User: The target is a response regulator from Mucilaginibacter.

Target sequence: MQESIFESDRFAMKKLIFIDDSPLDHFILKRILNKYNLAYEINCTANAEEVIGFLEKNRLNRALLPDVILLDIYMPEFNGWQFLEKVQRIYPNLSKPFKLYILSSSINPKDIDHAKQYNCVKSFVFKPITKEVLERLVDEEISEVK

Starting antibody Fv, with heavy (HC) and light (LC) chains each numbered sequentially: VH: QVQLTESGPGLVAPSQSLSITCTVSGFSLTDYGVHWVRQPPGKGLEWLVVIFADGFTLYNSALKSRLSISKDNSKSQVFLKMNSLQTDDTAMYYCARFGPMQYWGQGTTLTVSS VL: DIELTQSPATLSVTPGDSVSLSCRASQSVSSSLHWYQQKSHESPRLLIKYASSLESGIPSRFSGSGSGTDFTLSINSVETEDFGMYFCQQMYSEHTTFGGGTKLEIK

Folding the sequences together gives this model.
């Protein structure tokens, strides 16, 4: 019953990078995405600097670049604002733009206002990761098809 | 309006098996997972197992060989089975909705005694 | 498994006092730490989720702070209804764990 549908290349696979240091959050995301039969190729990592290097190296390779980044900006000993500054510098030069969503455990109006400075940031979403959160993410992907 | 209710045998002899049921209302088991947590008399809380909405399970590794969890989505019921009961399995057994545990059942007492 | 150490084990106070309860994790749990109250013969009640988010319906005298390994539950001006056990819980790892608890009792 626990078959992975995210490994099927027969659907138009979208690439998702989840930057979060919680093994349980990785599990939750994978379970919910599997339940909705979403065609995402998922890469979960706690290493934001490796993601920056990956984006820079592959900036001209549309097939390797992600479609969505989910970022837990509040990981301990992680400067998420510095990460977003680096992404903002790279972003205009990517051959395929991605949507970045910031995962947060609470509402902080200063952080929401601060995030508006970064054109790569699509929106904030709040923990816990639920089907409602992911349905909104999926619906936005669908509704943006022209 | 969310409610969880545990039911079980109350008293069981050592070496027997526990079977307890969590009946839920106000949410669907296809949308939320359910934890089982126990509390021995006068002691703290011990997590046992979770079953996720999609049916995947995670077990407390120390108890995994003795535990199984299943559910019936259409009946809104989660079933916990524990084998080879010992007297130190005596505890209050709670079910709680997955996520931060906002919703708990009232608990059901299990006493393991010869 | 991630061990949560709560201190003090017992805290005796007079209603009106302000108090802080500590929870220390053996490794980082990010902000995936929740606080519960348990009164005698009752189920646990969620107070604070994700270290600092007050649960709906919980009095504003309760607050939480911290991230990583060091977390604090604060009660501003303790009321008689606040006496009981307080537990922290990490939901960072696949094996969620609880702290041993702090008993808040009337002096």
């Amino acid at each position: 019953m626990q078959e992975s549908i995210f490994e099927s290349d027969r659907f138009a696979m979208k690439k998702l990078i989840f930057i979060d240091d919680s093994p349980l959050d990785h599990f939750i995301l994978k379970r919910i995405l599997n339940k909705y039969n979403l065609a995402y190729e998922i890469n979960c990592t706690a290493n934001a600097e490796e993601v920056i290097g990956f984006l820079e190296k592959n900036r001209l390779n549309r097939a390797l670049l992600p479609d969505v980044i989910l970022l837990d900006i509040y990981m301990p000993e992680f400067n998420g604002w510095q990460f977003l500054e680096k992404v903002q510098r790279i972003y205009p030069n990517l051959s395929k733009p991605f949507k970045l969503y910031i995962l947060s455990s609470s509402i902080n109006p200063k952080d929401i206002d601060h995030a508006k400075q970064y054109n790569c940031v699509k929106s904030f979403v709040f923990k816990p990761i639920t089907k409602e959160v992911l349905e909104r993410l999926v619906d936005e992907e669908i509704s943006e098809v022209k | 309006q969310v409610q969880l209710t545990e039911s079980g045998p109350g008293l069981v002899a050592p070496s027997q098996s526990l079977s307890i049921t969590c009946t839920v209302s106000g949410f669907s088991l296809t949308d939320y997972g359910v934890h089982w947590v126990r509390q021995p008399p006068g002691k703290g809380l011990e997590w046992l197992v979770v079953i996720f909405a999609d049916g995947f399970t995670l077990y407390n590794s120390a108890l995994k060989s003795r535990l199984s969890i299943s559910k019936d989505n259409s009946k809104s019921q989660v079933f916990l089975k524990m084998n080879s009961l010992q007297t130190d399995d005596t505890a209050m057994y709670y079910c709680a909705r997955f996520g931060p545990m906002q919703y708990w059942g009232q608990g059901t007492t299990l006493t393991v005694s010869s | 498994d991630i061990e949560l150490t709560q201190s003090p084990a017992t805290l005796s106070v007079t209603p009106g006092d302000s108090v802080s309860l500590s929870c220390r994790a053996s490794q980082s749990v990010s902000s995936s730490l929740h606080w519960y109250q348990q009164k005698s013969h009752e189920s646990p009640r969620l107070l604070i989720k994700y270290a600092s988010s007050l649960e709906s319906g919980i009095p504003s005298r309760f607050s939480g702070s911290g991230s990583g390994t060091d977390f604090t539950l604060s009660i501003n001006s303790v009321e008689t209804e606040d006496f009981g056990m307080y537990f922290c819980q990490q939901m960072y790892s696949e094996h969620t764990t609880f702290g041993g608890g702090t008993k808040l009792e009337i002096k």

Reply: All the structures and binding effects discussed here are computed predictions, not measurements.

User: HC D31 forms a salt bridge with target K131. Is HC D31N bad news for binding?

Reply: No, it is predicted to be neither good nor bad. The asparagine gives up the salt bridge and rests against target E132, while HC Y32 picks up target T130. Gains and losses may cancel, and the starting design remains the current lead.

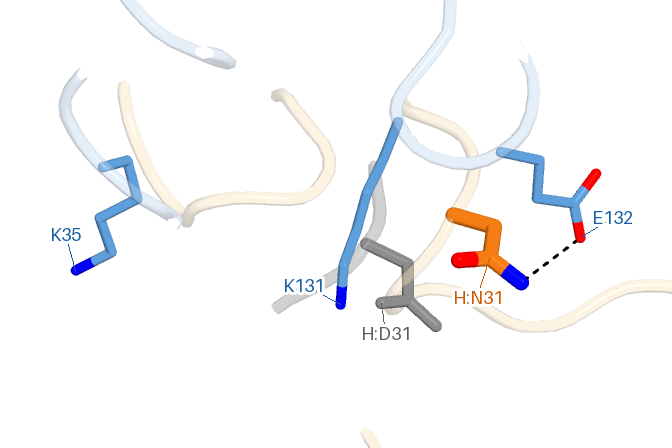
HC D31N is shown with the old side chain in gray, the new one in orange, and target K35, K131 and E132 in blue. Dashes in these pictures mark polar contacts in a single prediction; the text follows the consensus of the predictions, so the two can differ.

User: The HC T30 backbone hydrogen-bonds to target K35, which HC A53 grazes. LC Y92 lies along target D21, S22 and P23 and hydrogen-bonds to D21, S22 and L24. Evaluate HC T30Y/HC A53D/LC Y92K: better binder, worse binder, or equivalent?

Reply: A worse binder in the predictions, so it is dropped. The mutant cannot be placed reliably on the target, and no single mutation can be blamed.

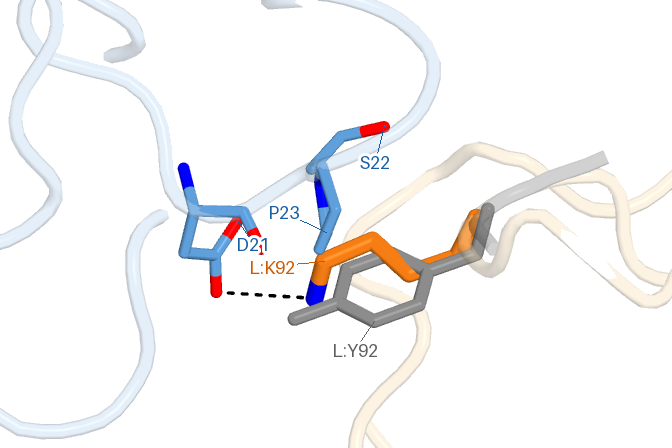
LC Y92K is shown beside target D21, S22 and P23.

User: HC A53 only just reaches target K35. Is the HC A53F mutant going to bind worse?

Reply: No, it is predicted to bind better. The ring, in CDR-H2, lies against target R31, I32, K35 and Y36. It probably buries the isoleucine and the nonpolar stems of the basic residues, which alanine is too short to cover. This mutant becomes the current lead.

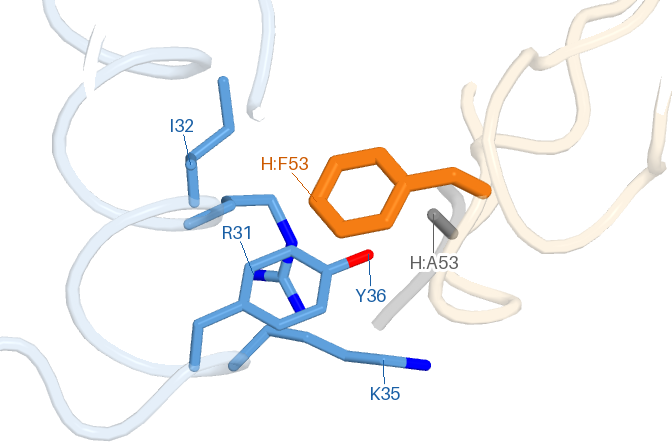
HC A53F is shown with target R31, I32, K35 and Y36.

User: LC M91 sits against target L24. Can you tell me whether LC M91N improves or worsens binding?

Reply: Neither; it looks neutral in the model. Asparagine still touches target L24, and HC F98 now does too, so covering that leucine does not seem to require methionine. The current lead keeps LC M91.

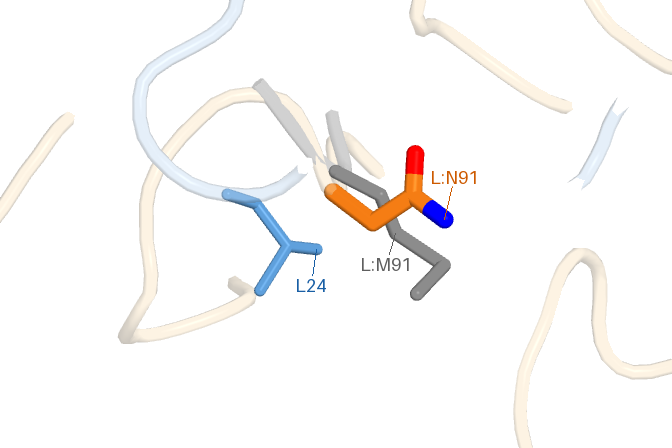
LC M91N is shown next to target L24.

User: LC Y92 packs and hydrogen-bonds along the target from D21 to L24. Is LC Y92G bad news for binding?

Reply: Yes, very bad news: predicted binding is far worse, and the mutation is rejected. No dependable bound structure emerges. Glycine removes the side-chain packing and may also loosen CDR-L3, whose backbone hydrogen-bonds to target S22 and L24.

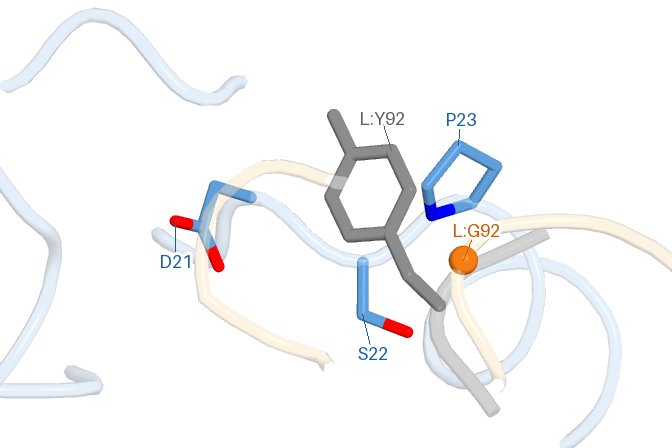
LC Y92G is shown with target D21, S22 and P23.

User: HC F98 contacts target I28, LC S28 brushes target P76, and LC Y92 holds target D21 through L24. Evaluate HC F98G/LC S28L/LC Y92R: better, worse, or equivalent?

Reply: It is computed to be a far worse binder, so the current lead stands. Its position on the target is too uncertain to read new contacts. Losing aromatic packing from both CDR3 loops is a plausible cause, but the effects cannot be separated.

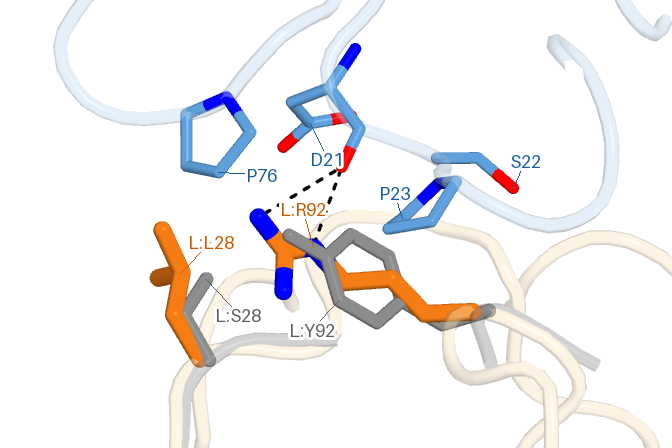
LC Y92R and LC S28L are shown with target D21, S22, P23 and P76.

User: In the current lead, HC D31 has no lasting target contact, LC S31 skims target Y74, and LC S53 hydrogen-bonds to target S105 and S106. Is HC D31N/LC S31Y/LC S53T going to bind worse?

Reply: No, it is expected to bind better, and all three mutations join the current lead. HC N31 hydrogen-bonds to target E132, and LC Y31 spreads over target Y74, M75 and P76. LC T53 touches both target serines and keeps the bond to S105. The tyrosine's broader coverage may help, especially as HC D31N alone looks neutral in the starting design, but the credit belongs to the set.

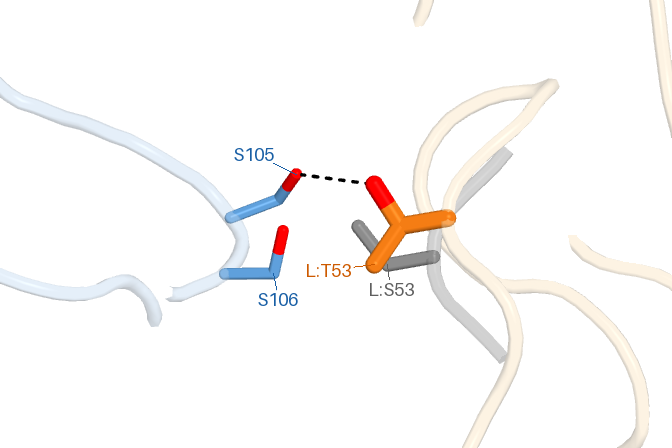
LC S53T is shown beside target S105 and S106.

User: LC Y50 leans on target S105 and K127. Can you tell me whether LC Y50W improves or worsens binding?

Reply: It worsens predicted binding, so tyrosine stays. Tryptophan touches the same target residues, and the contacts do not explain the loss.

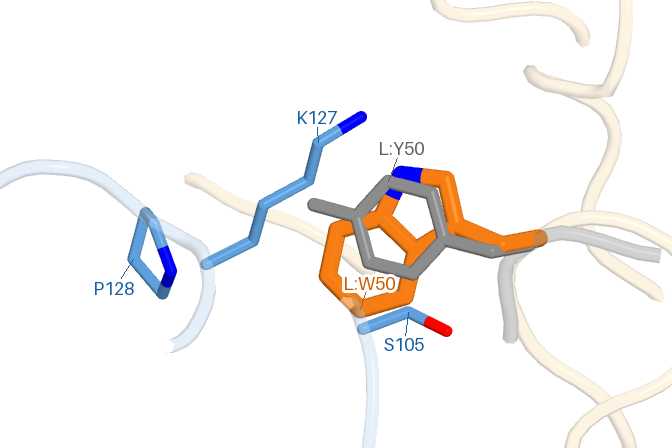
LC Y50W is shown with target S105, K127 and P128.

User: Is LC Y50L, replacing that same tyrosine against target S105 and K127, bad news for binding?

Reply: Yes, modelled binding falls sharply, and the current lead is unchanged. Leucine reaches target S105 but not K127, and the bond from HC N31 to target E132 also disappears. With both a smaller and a larger replacement faring worse, this site seems suited to tyrosine's particular size and shape.

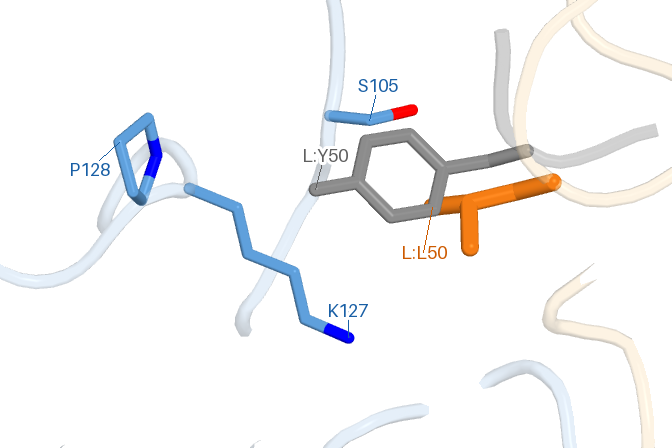
LC Y50L is shown with target S105, K127 and P128.

User: The HC T30 backbone now hydrogen-bonds to target Y36. Evaluate HC T30F: better binder, worse binder, or equivalent?

Reply: Equivalent, by prediction, and it is not carried forward. The backbone bond persists and the ring finds no partner, which suggests that the side chain contributes little here.

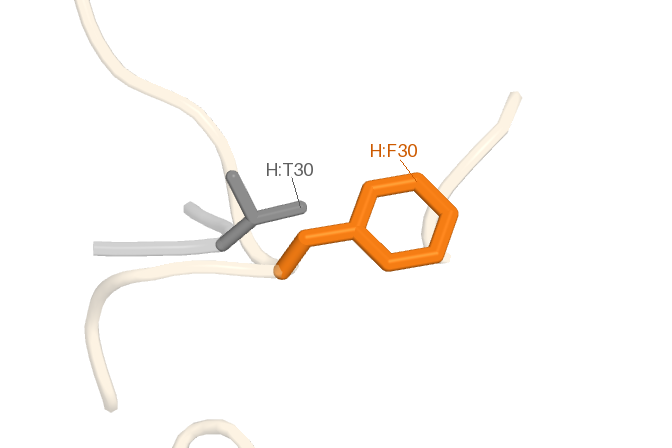
HC T30F is shown with no target residue near enough to draw.

User: LC Y92 covers target D21, S22 and P23, with hydrogen bonds to D21, S22 and L24. Is the LC Y92I mutant going to bind worse?

Reply: No, it is predicted to bind about equally, and the current lead keeps tyrosine. Isoleucine loses target D21 but retains the packing against S22 and P23 and the backbone bonds to S22 and L24. Set beside the glycine result, this suggests that the position needs a well-held backbone and some nonpolar bulk, with the ring being optional.

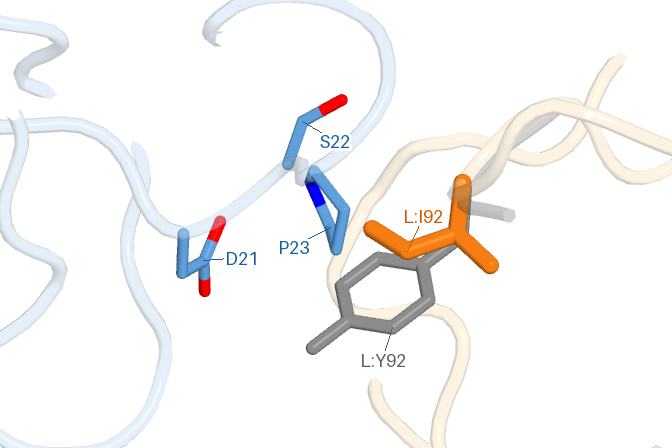
LC Y92I is shown beside target D21, S22 and P23.

User: HC N31 bonds to target E132, HC F53 contacts target R31, I32 and Y36, and LC Y31 covers target Y74, M75 and P76. Can you tell me whether HC N31D/HC F53A/LC Y31S improves or worsens binding?

Reply: It greatly worsens computed binding, so these reversions are discarded. HC D31 regains its salt bridge to target K131, but HC A53 and LC S31 hardly reach the target. The charge pair apparently cannot make up for the lost contacts. This mutant differs from the start only by LC S53T, so that mutation alone is unlikely to explain the gains so far.

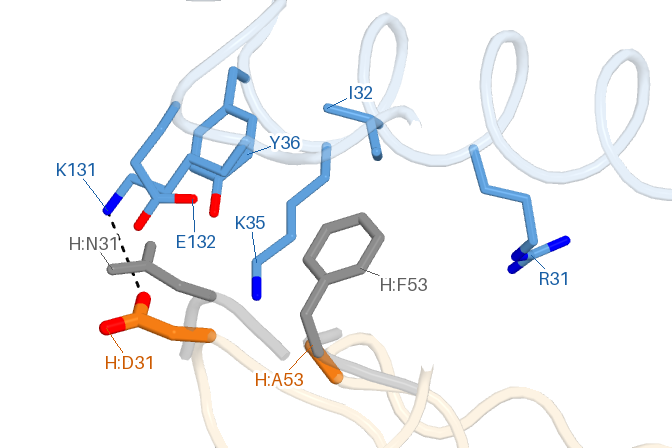
HC F53A and HC N31D are shown with target R31, I32, K35, Y36, K131 and E132.

User: LC S32 makes only glancing contact with target S22. Is LC S32Y bad news for binding?

Reply: No, it is good news for predicted binding, and this mutant becomes the current lead. The tyrosine settles against target S22 and D25, with hydrogen bonds to target D20, D21, D25, D72 and K127, though probably not all at once. The ring likely carries its hydroxyl into an acidic cluster beyond serine's reach. Neighboring LC Y31 also trades target Y74 and M75 for D72.

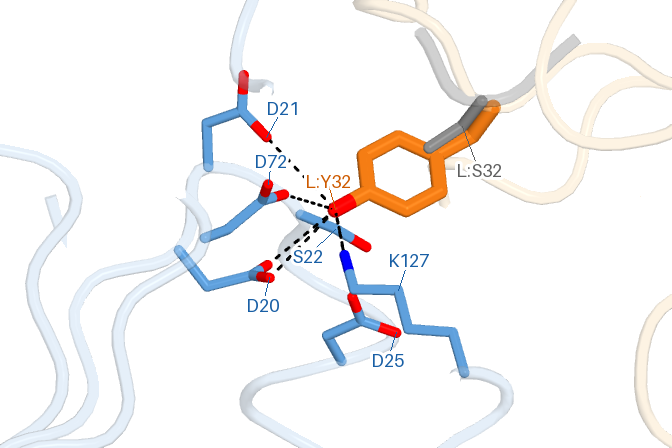
LC S32Y is shown with target D20, D21, S22, D25, D72 and K127.

User: HC D54 rests on target R31 and forms a salt bridge with it. Evaluate HC D54E: better, worse, or equivalent?

Reply: Equivalent in modelled binding, so aspartate stays. The longer glutamate leaves target R31 for Y36. Other contacts shift too, with HC L58 replacing HC F52 on target F27, and the rearrangement may offset the missing salt bridge.

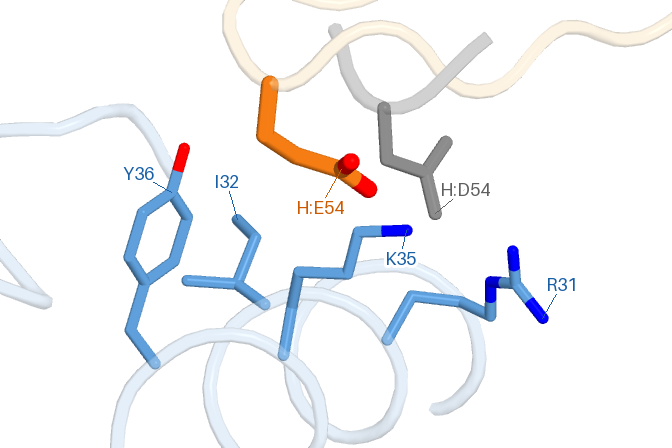
HC D54E is shown with target R31, I32, K35 and Y36.

User: HC F52 presses against target F27 and I28. Is the HC F52P mutant going to bind worse?

Reply: Yes, far worse according to the prediction, and it is set aside. Proline makes no consistent target contact, and HC F53 loses target R31. HC L58 picks up target F27, but that seems a poor substitute for a ring on this hydrophobic helix face. Proline may also distort CDR-H2.

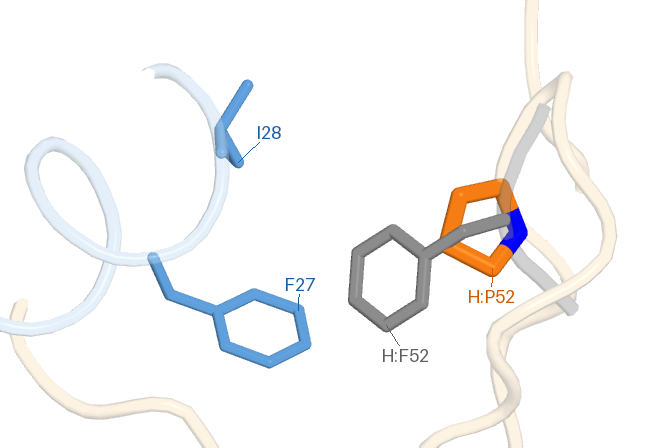
HC F52P is shown beside target F27 and I28.

User: Which design is best overall?

Reply: The one carrying HC D31N/HC A53F/LC S31Y/LC S32Y/LC S53T. It is predicted to bind far better than the start, and its interface is modelled with confidence.

Final sequence: VH: QVQLTESGPGLVAPSQSLSITCTVSGFSLTNYGVHWVRQPPGKGLEWLVVIFFDGFTLYNSALKSRLSISKDNSKSQVFLKMNSLQTDDTAMYYCARFGPMQYWGQGTTLTVSS VL: DIELTQSPATLSVTPGDSVSLSCRASQSVSYYLHWYQQKSHESPRLLIKYASTLESGIPSRFSGSGSGTDFTLSINSVETEDFGMYFCQQMYSEHTTFGGGTKLEIK

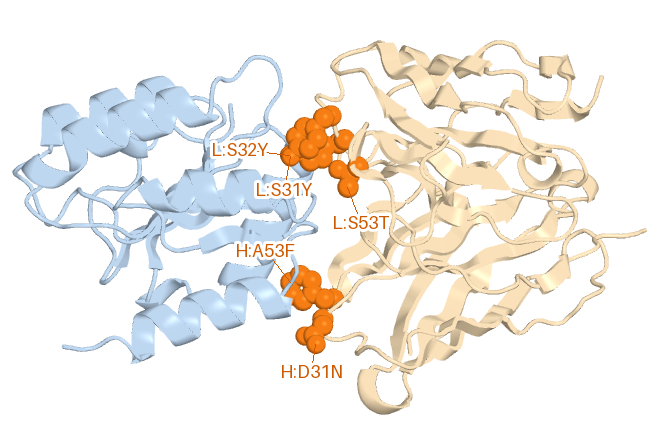
The whole final complex is shown with the target in pale blue, the binder in pale orange, and side chains that differ from the start as orange spheres.

User: What does this target want from a binder?

Reply: The predictions favor aromatic cover for the target helix bearing L24, F27, I28, R31 and I32. Phenylalanines at HC 52 and HC 53 have the clearest support, with HC F56 and HC F98 lying on the same helix.

On the target's polar surface they favor tyrosines: at LC 32 to reach the aspartate cluster, and at LC 50 against target S105 and K127. LC 92 appears to need a substantial side chain, such as tyrosine or isoleucine, while its backbone bonds to target S22 and L24. HC N31, LC Y31 and LC T53 are favored as a group.

The substitutions tried singly at HC 30, HC 54 and LC 91 make little predicted difference. The changes to avoid are proline at HC 52, glycine at LC 92, and leucine or tryptophan at LC 50. Lysine and arginine at LC 92 are also suspect, though they appear only alongside other mutations.